Mutating a minibinder against a bacterial cupin

The target is a bacterial cupin type-2 domain-containing protein.

Target sequence: MATALLCAGAGCARDSVLERASLGTHAVAGGKAVTRVEVQRLTLPPGFKAGPHTHPGPVVCYVTEGRILFQVKGQPARYYTAGQTIFEPASTPIERFDNDSSSAPATFIATYLLGDQDTELLHRLQ

Starting minibinder: QKVVRKLSSEELKEKFLEVAEEVKEALENIEITEDQRERLENVISDVAEGSEPTQSAFMELIMLADELGLDEQKERLLELYRQVILV

The predicted pose of the binder on its target:
């Protein structure tokens, strides 16, 4: 009777353990009234440089392949590789979003959080 | 900082095909593989049939320009791609 309390099917229990790993938590300053979410897979060829830009809403980017050099203006640049997430805050200048590899592409899934007033996904800056 | 205007789908397609034609012309003066020739023909056809070049089309033509040592064409394609990709 006591053994019925345990995971008597021991092998199956080990195989089905729920695993959770946070890939980050990011504040959305002032909040955002989100009415649609757009999701895209993007590939950057070797040597690609995005140049300065901004987004009207927050963007979460999950890197699936390669390495991306990401920098919010005024902050240190950092490399992100497969399995990591990049957060681009709303209305914030992004200085770098680059693939500086000479040979390998970089791929990521971008998720855009947008409101009714947001007609474009990004604005380029100079 | 000032916002830079986005190219229209038609402008993007025109500029892409302009570079693709330069690559095609360069092939007439060098030895290339059948694979390279077929890849170029396919990317030109696919873009001509669509409303604008896809990410796959950009990647293909950029890689072709790189393989063929066409550095100026590669850089122009990278700049053009930069104007449309939404990072």
């Amino acid at each position: 009777m006591a053994t019925a309390l345990l995971c008597a099917g021991a092998g199956c229990a080990r195989d089905s353990v729920l695993e959770r790993a946070s890939l980050g938590t990011h504040a959305v300053a002032g909040g955002k009234a989100v009415t649609r979410v757009e999701v895209q897979r993007l590939t950057l060829p070797p040597g690609f440089k995005a140049g300065p830009h901004t987004h009207p809403g927050p963007v979460v980017c999950y890197v699936t392949e390669g390495r991306i050099l990401f920098q919010v203006k005024g902050q240190p640049a950092r490399y992100y590789t497969a399995g990591q997430t990049i957060f681009e805050p709303a209305s914030t200048p992004i200085e770098r979003f680059d693939n500086d590899s000479s040979s390998a592409p970089a791929t990521f899934i971008a998720t855009y959080l947008l409101g009714d007033q947001d007609t474009e996904l990004l604005h380029r800056l100079q | 900082q000032k916002v830079v205007r986005k190219l229209s789908s038609e402008e993007l397609k025109e500029k892409f095909l302009e570079v693709a034609e330069e690559v095609k012309e360069a092939l007439e003066n060098i030895e290339i593989t059948e694979d390279q020739r077929e890849r170029l023909e396919n990317v030109i056809s696919d873009v001509a049939e669509g409303s604008e070049p896809t990410q796959s089309a950009f990647m293909e033509l950029i890689m072709l320009a790189d393989e063929l040592g066409l550095d100026e064409q590669k850089e122009r394609l990278l700049e053009l791609y930069r104007q449309v990709i939404l990072v």

The structures and binding outcomes described here were all predicted by computer, and none was measured.

The first candidate, I85R, was a far poorer predicted binder than the starting design. In the binder's C-terminal tail, I85 had rested against target residues L42, L44 and F48, while its backbone hydrogen-bonded to target R124. With arginine there, the binder could not be placed on the target with confidence. A charged side chain is costly to bury among leucines and a phenylalanine, which probably explains the result. The starting design remained the baseline, the design on which each new mutation was made and against which it was judged.

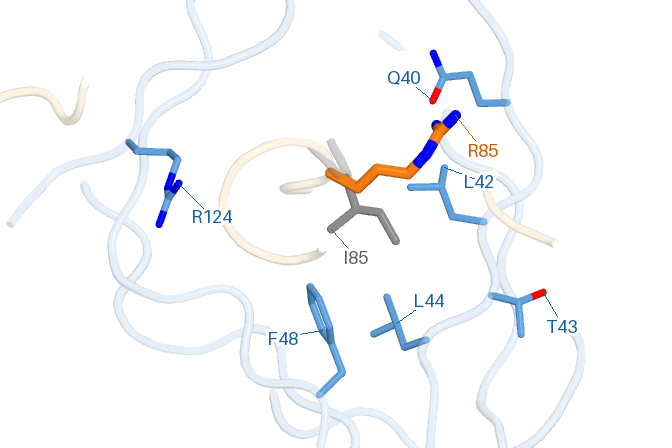
Binder mutation I85R near target L42, L44, F48 and R124, with the old side chain in gray, the new one in orange and target residues in blue. The close-ups each come from a single predicted structure, whose polar contacts are dashed; the discussion ignores those that don't recur across predictions.

V19T left predicted binding about where it was. Neither valine nor the similarly shaped but more polar threonine made a lasting contact with the target from this position in helix 1. Elsewhere, binder M63 came to lie against target P46, with no evident benefit. The mutation was not kept.

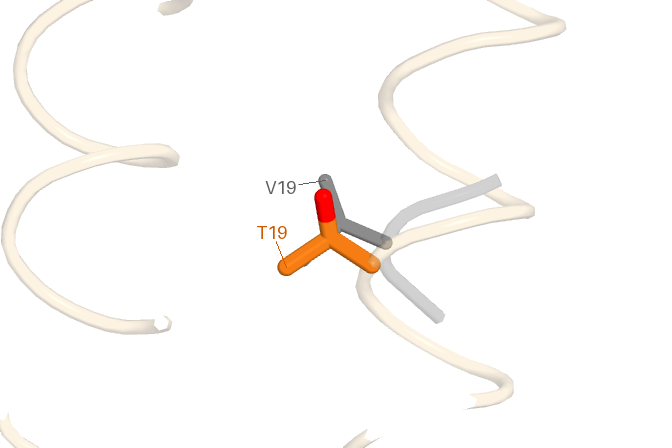
Binder mutation V19T, with no target residue near enough to be drawn.

With D66N, the design was expected to be a stronger binder. D66, in helix 3, had no consistent partner on the target, whereas N66 formed a hydrogen bond to the backbone of target S102. Asparagine is close to aspartate in size, but it is uncharged and its amide can donate a hydrogen bond, which may suit this target loop better. Binder M63 also picked up contact with target P46, and binder L78 with target G47. The M63 contact had appeared with V19T to no effect, so it was unlikely to be the whole explanation. D66N entered the baseline.

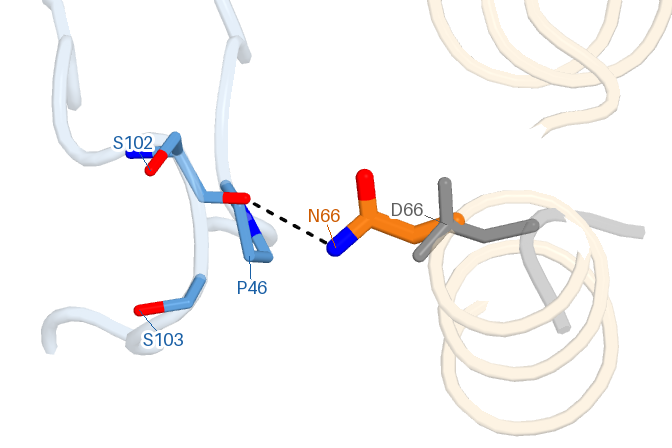
Binder mutation D66N beside target P46, S102 and S103.

The next candidate, V3E, brought neither a predicted gain nor a loss. In the binder's N-terminal loop, V3 had leaned on target H123, and glutamate hydrogen-bonded to that same histidine. A hydrogen bond on a flexible end must compete with water, so it may have been worth no more than the nonpolar contact it replaced. Valine stayed.

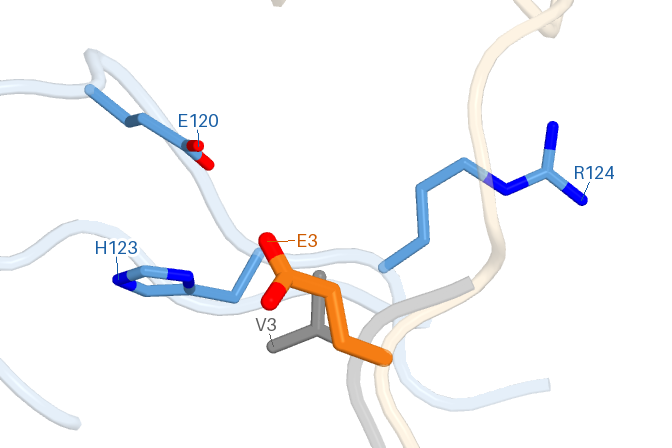
Binder mutation V3E with target E120, H123 and R124.

I62T made no appreciable difference to predicted binding. From helix 3, threonine sat against target P45 as isoleucine had, so a smaller side chain, also branched at its beta carbon, seemed sufficient. Binder R82 gained contact with target R124, while binder V4 and V87 lost touch with target Q126 and A50, respectively. The hydrogen bond from the binder's I85 backbone to target R124 disappeared too. These shifts had no net effect, and the baseline kept I62.

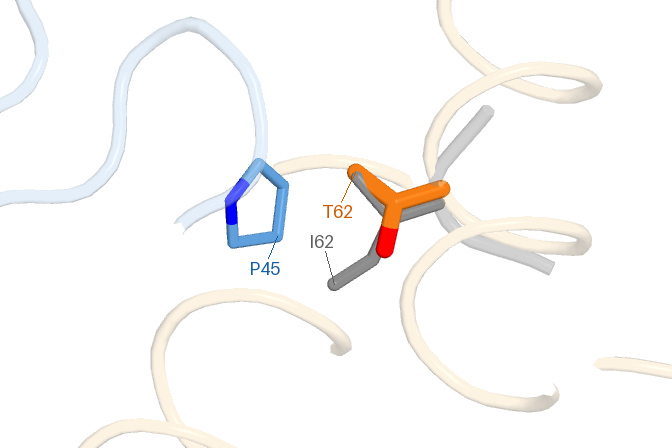
Binder mutation I62T next to target P45.

L78I was likewise expected to bind about as well as the baseline. L78, in helix 4, had covered target P45, G47 and F48, and isoleucine reached only F48. Binder L86 took up contact with target A50 as binder R82 gave it up, and the backbone hydrogen bonds from binder I85 to target R124 and from binder L86 to target Y112 were lost. That so much could go without a predicted cost suggests that these contacts were dispensable, and that a hydrophobic group against F48 may be enough at position 78. The mutation was set aside.

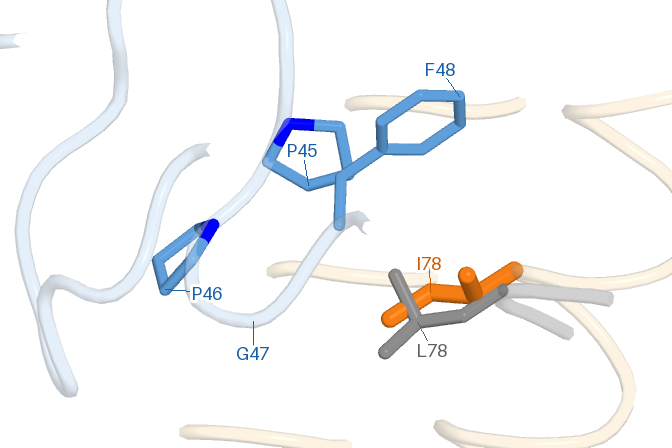
Binder mutation L78I with target P45, P46, G47 and F48.

R82P produced a predicted loss. Near the end of helix 4, R82 had stretched across target F48 and A50, and its backbone hydrogen-bonded to target R124, although this put like charges close together. Proline removed the repulsion and preserved both that bond and the F48 contact, but it did not reach A50. The binder's I85 backbone also lost its bond to target R124, a change that earlier candidates had tolerated. Proline lacks a backbone NH and may have strained the helix, or the arginine side chain itself may have been missed. R82 was retained.

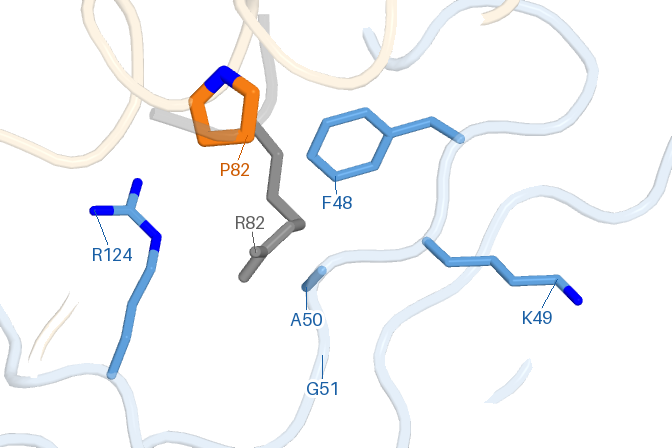
Binder mutation R82P with target F48, K49, A50, G51 and R124.

L86A gave a better predicted binder. Like leucine, alanine at this tail position touched target L121 and L122 and hydrogen-bonded through its backbone to target Y112. The differences appeared next door, where binder V87 gained contact with target F48 and gave up a backbone hydrogen bond to target H55. One reading is that the leucine was bulkier than the site required, and that trimming it let the terminal valine settle better among the target's aromatic rings. The baseline now carried D66N + L86A.

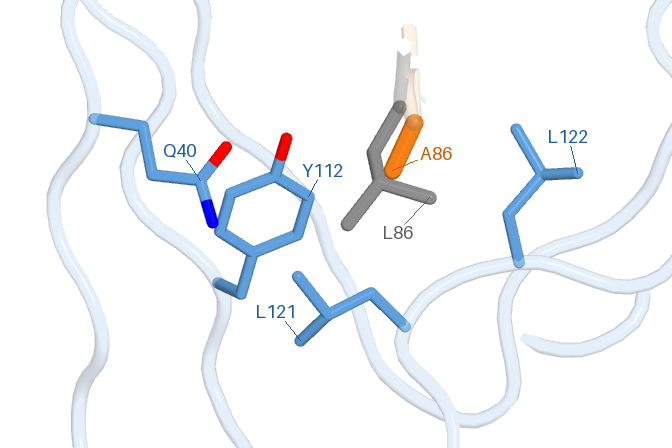
Binder mutation L86A with target Q40, Y112, L121 and L122.

Q55F resulted in a large predicted loss. From helix 3, Q55 had hydrogen-bonded to the backbone of target R41 and T43 and lain against L42, all in a beta strand. Phenylalanine instead rested on target T43 and P45. Binder R82 gained contact with target R124, and binder A86 lost it with target L122. A glutamine amide can both donate and accept hydrogen bonds, making it a good partner for exposed strand backbone. A phenyl ring cannot take over that role, and its new nonpolar contacts apparently fell well short of compensating. The candidate was dropped.

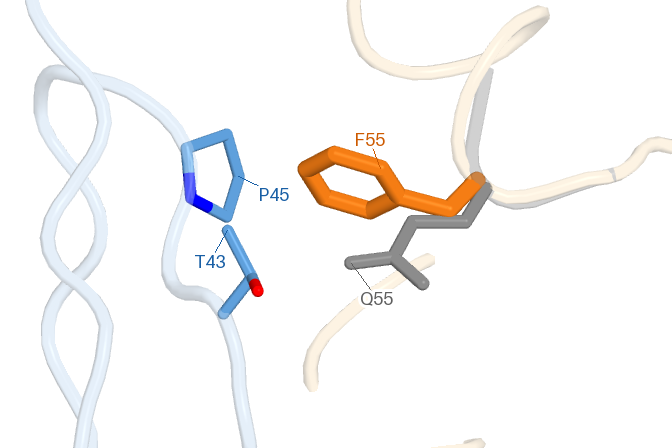
Binder mutation Q55F with target T43 and P45, the old binder overlaid on the new pose.

The candidate with R82E was expected to be a weaker binder. Glutamate preserved the contacts with target F48 and A50 and the backbone hydrogen bond to target R124, and it even added a salt bridge to R124. The contacts therefore do not explain the loss. With proline and glutamate both faring worse, arginine seemed to contribute something that neither could supply, and it stayed. An attractive charge pair was not enough to improve the prediction.

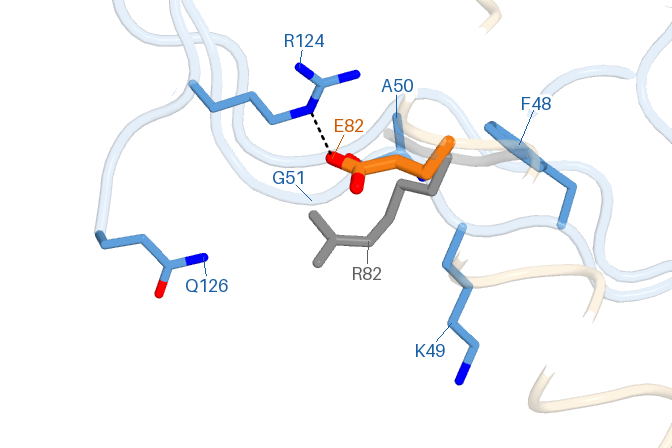
Binder mutation R82E with target F48, K49, A50, G51, R124 and Q126.

I62M also made for a poorer predicted binder. Methionine met target P45 just as isoleucine had, and the only contact lost was between binder M59 and target P105. Since threonine had been tolerated here, the position may prefer a compact, beta-branched side chain to a long, flexible one, though the contacts alone do not establish this. The baseline was unchanged.

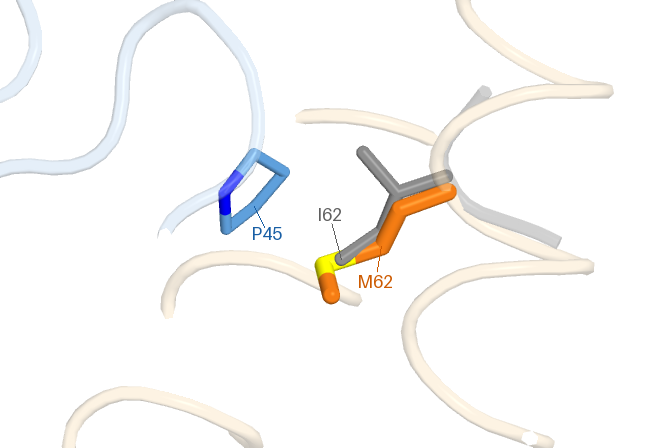
Binder mutation I62M next to target P45.

Predicted binding held steady with K2R. In the baseline, this lysine of the N-terminal loop only grazed target R124 and L125, and arginine brushed just as lightly past target R124 and Q126. Exchanging one long, positive side chain for another at the fringe of the interface offered little, and the mutation was not carried forward.

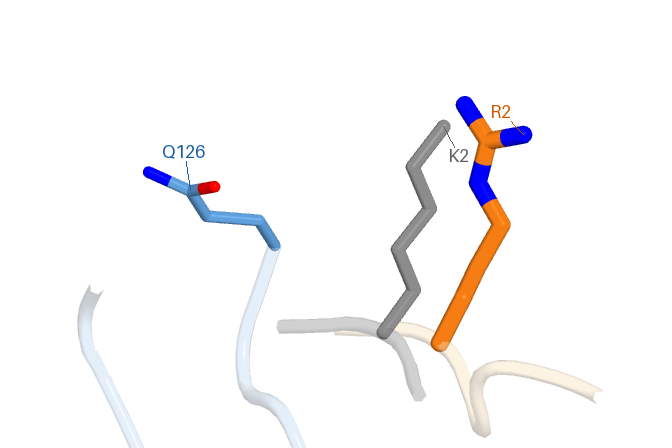
Binder mutation K2R near target Q126.

K74L was expected to be a much weaker binder. K74, in helix 4, had hydrogen-bonded to the backbone of target P46, while leucine found no stable contact with the target. Binder A86 also came away from target L122. A proline in a chain offers only its carbonyl oxygen for backbone hydrogen bonding, and lysine has the reach and the donor group to meet it. Leucine has no such donor, so the missing bond was a likely cause. As at position 55, a hydrophobic side chain was a poor substitute for a polar one that engaged the target's backbone. K74 remained.

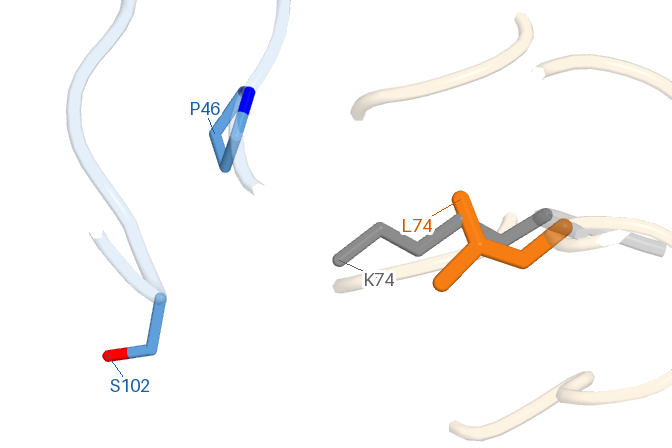
Binder mutation K74L with target P46 and S102.

M59V yielded a predicted gain. In helix 3, methionine had spread over target T43, L44, P45 and P105, whereas valine touched only T43. The contacts do not account for the improvement, although a short side chain loses less freedom on binding and might let the helix sit more comfortably against the target. The result also cast doubt on the lost P105 contact as the reason for the predicted loss with I62M. The baseline became D66N + L86A + M59V.

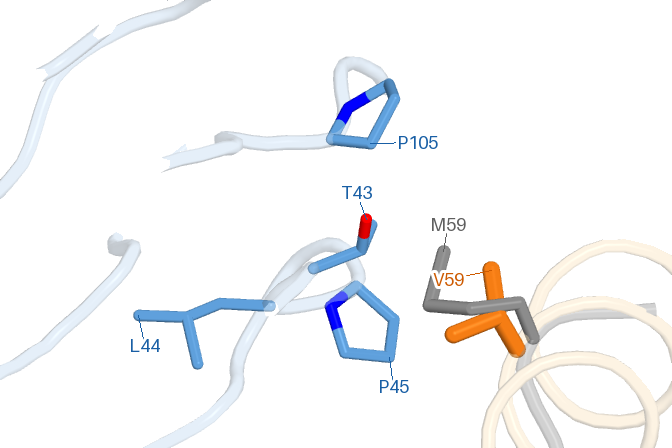
Binder mutation M59V with target T43, L44, P45 and P105.

V3I had no clear effect on predicted binding. By this stage binder V3 only skimmed target R124, and isoleucine made a similarly faint contact with target H123. Together with V3E, this suggested that the position was too loosely engaged for its chemistry to matter much. The mutation was not adopted.

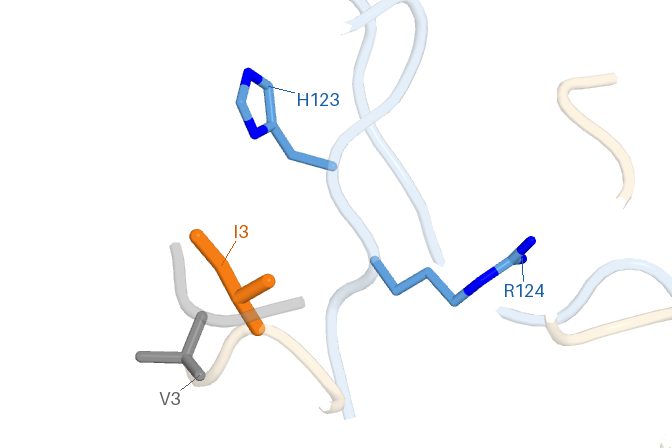
Binder mutation V3I with target H123 and R124.

For E14K, the predicted binding was essentially that of the baseline. The mutation reversed a charge in helix 1, but neither side chain had a persistent contact with the target. Like position 19, this one appeared to lie outside the interface, and glutamate was left in place.

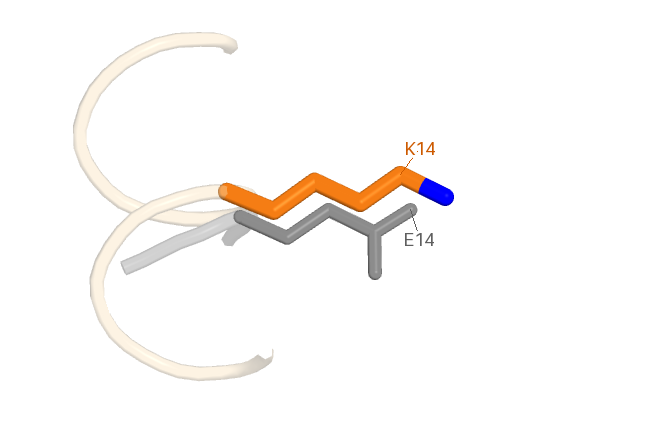
Binder mutation E14K, with no target residue near enough to be drawn.

V87R was a poorer predicted binder. The binder's terminal valine had nestled among target F48, A50, H53, F97 and F108. Arginine left this largely aromatic pocket and only grazed target L121, and the binder shifted on the target. In the new pose, binder E79 formed a salt bridge with target R124 and binder R82 hydrogen-bonded to the backbone of target K49. However, binder L78 lost target G47, and binder A86 lost both its hydrogen bond to target Y112 and its contact with L121. The pocket probably could not accommodate a long, charged side chain, and the new polar contacts did not make up for leaving it. The mutation was discarded.

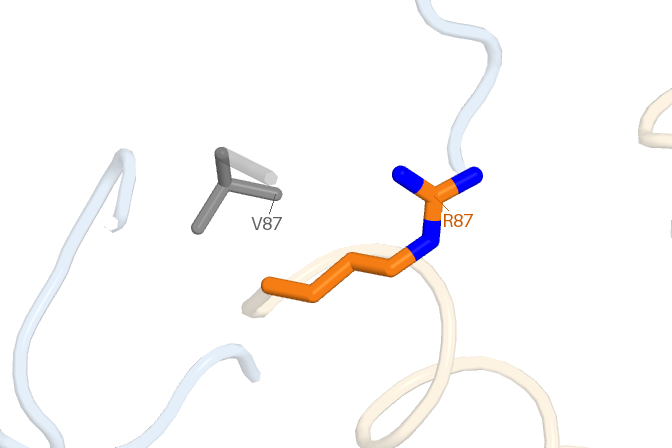
Binder mutation V87R, with the old binder overlaid on the new pose and no target residue near enough to be drawn.

The best design overall was therefore M59V + D66N + L86A. It was expected to be a far stronger binder than the starting design, and its interface was predicted with confidence.

Final minibinder: QKVVRKLSSEELKEKFLEVAEEVKEALENIEITEDQRERLENVISDVAEGSEPTQSAFVELIMLANELGLDEQKERLLELYRQVIAV

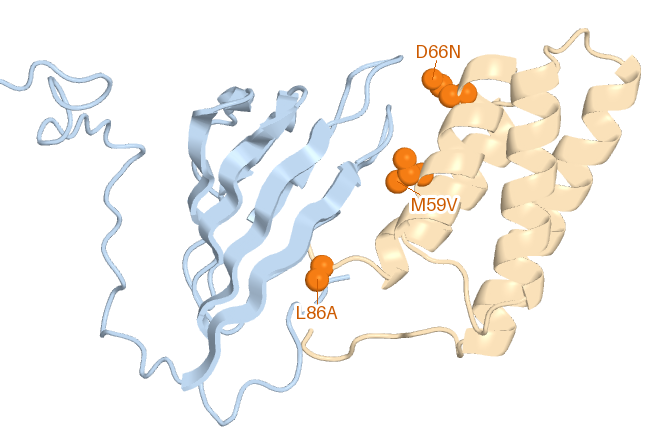
The whole final complex, with the target in pale blue, the binder in pale orange and the side chains that differ from the start as orange spheres.

Against this target, the predictions favored a binder that engages through helices 3 and 4 and the C-terminal tail. The tail did best with nonpolar side chains of suitable size: isoleucine at 85 against target F48, a small alanine at 86 beside target L121 and L122, and valine at 87 in the pocket lined by target F48, A50, H53, F97 and F108. Compact, beta-branched residues were preferred at binder positions 59 and 62, facing target T43 and P45, and either leucine or isoleucine served at 78 against target F48. Binder Y81, never varied, lay on target P45 and F48 and hydrogen-bonded to the backbone of T43.

Around this nonpolar core, the predictions favored side chains that hydrogen-bond to the target's backbone: binder Q55 to target R41 and T43, binder N66 to target S102, and binder K74 to target P46. They also preferred arginine at binder position 82, despite the nearby positive charge of target R124. They disfavored arginine at 85 or 87, hydrophobic replacements at 55 or 74, proline or glutamate at 82, and methionine at 59 or 62, while the mutations tried at 2, 3, 14 and 19 mattered little. Each predicted gain came from a side chain of the same size or smaller, so a good fit appeared to count for more than added bulk.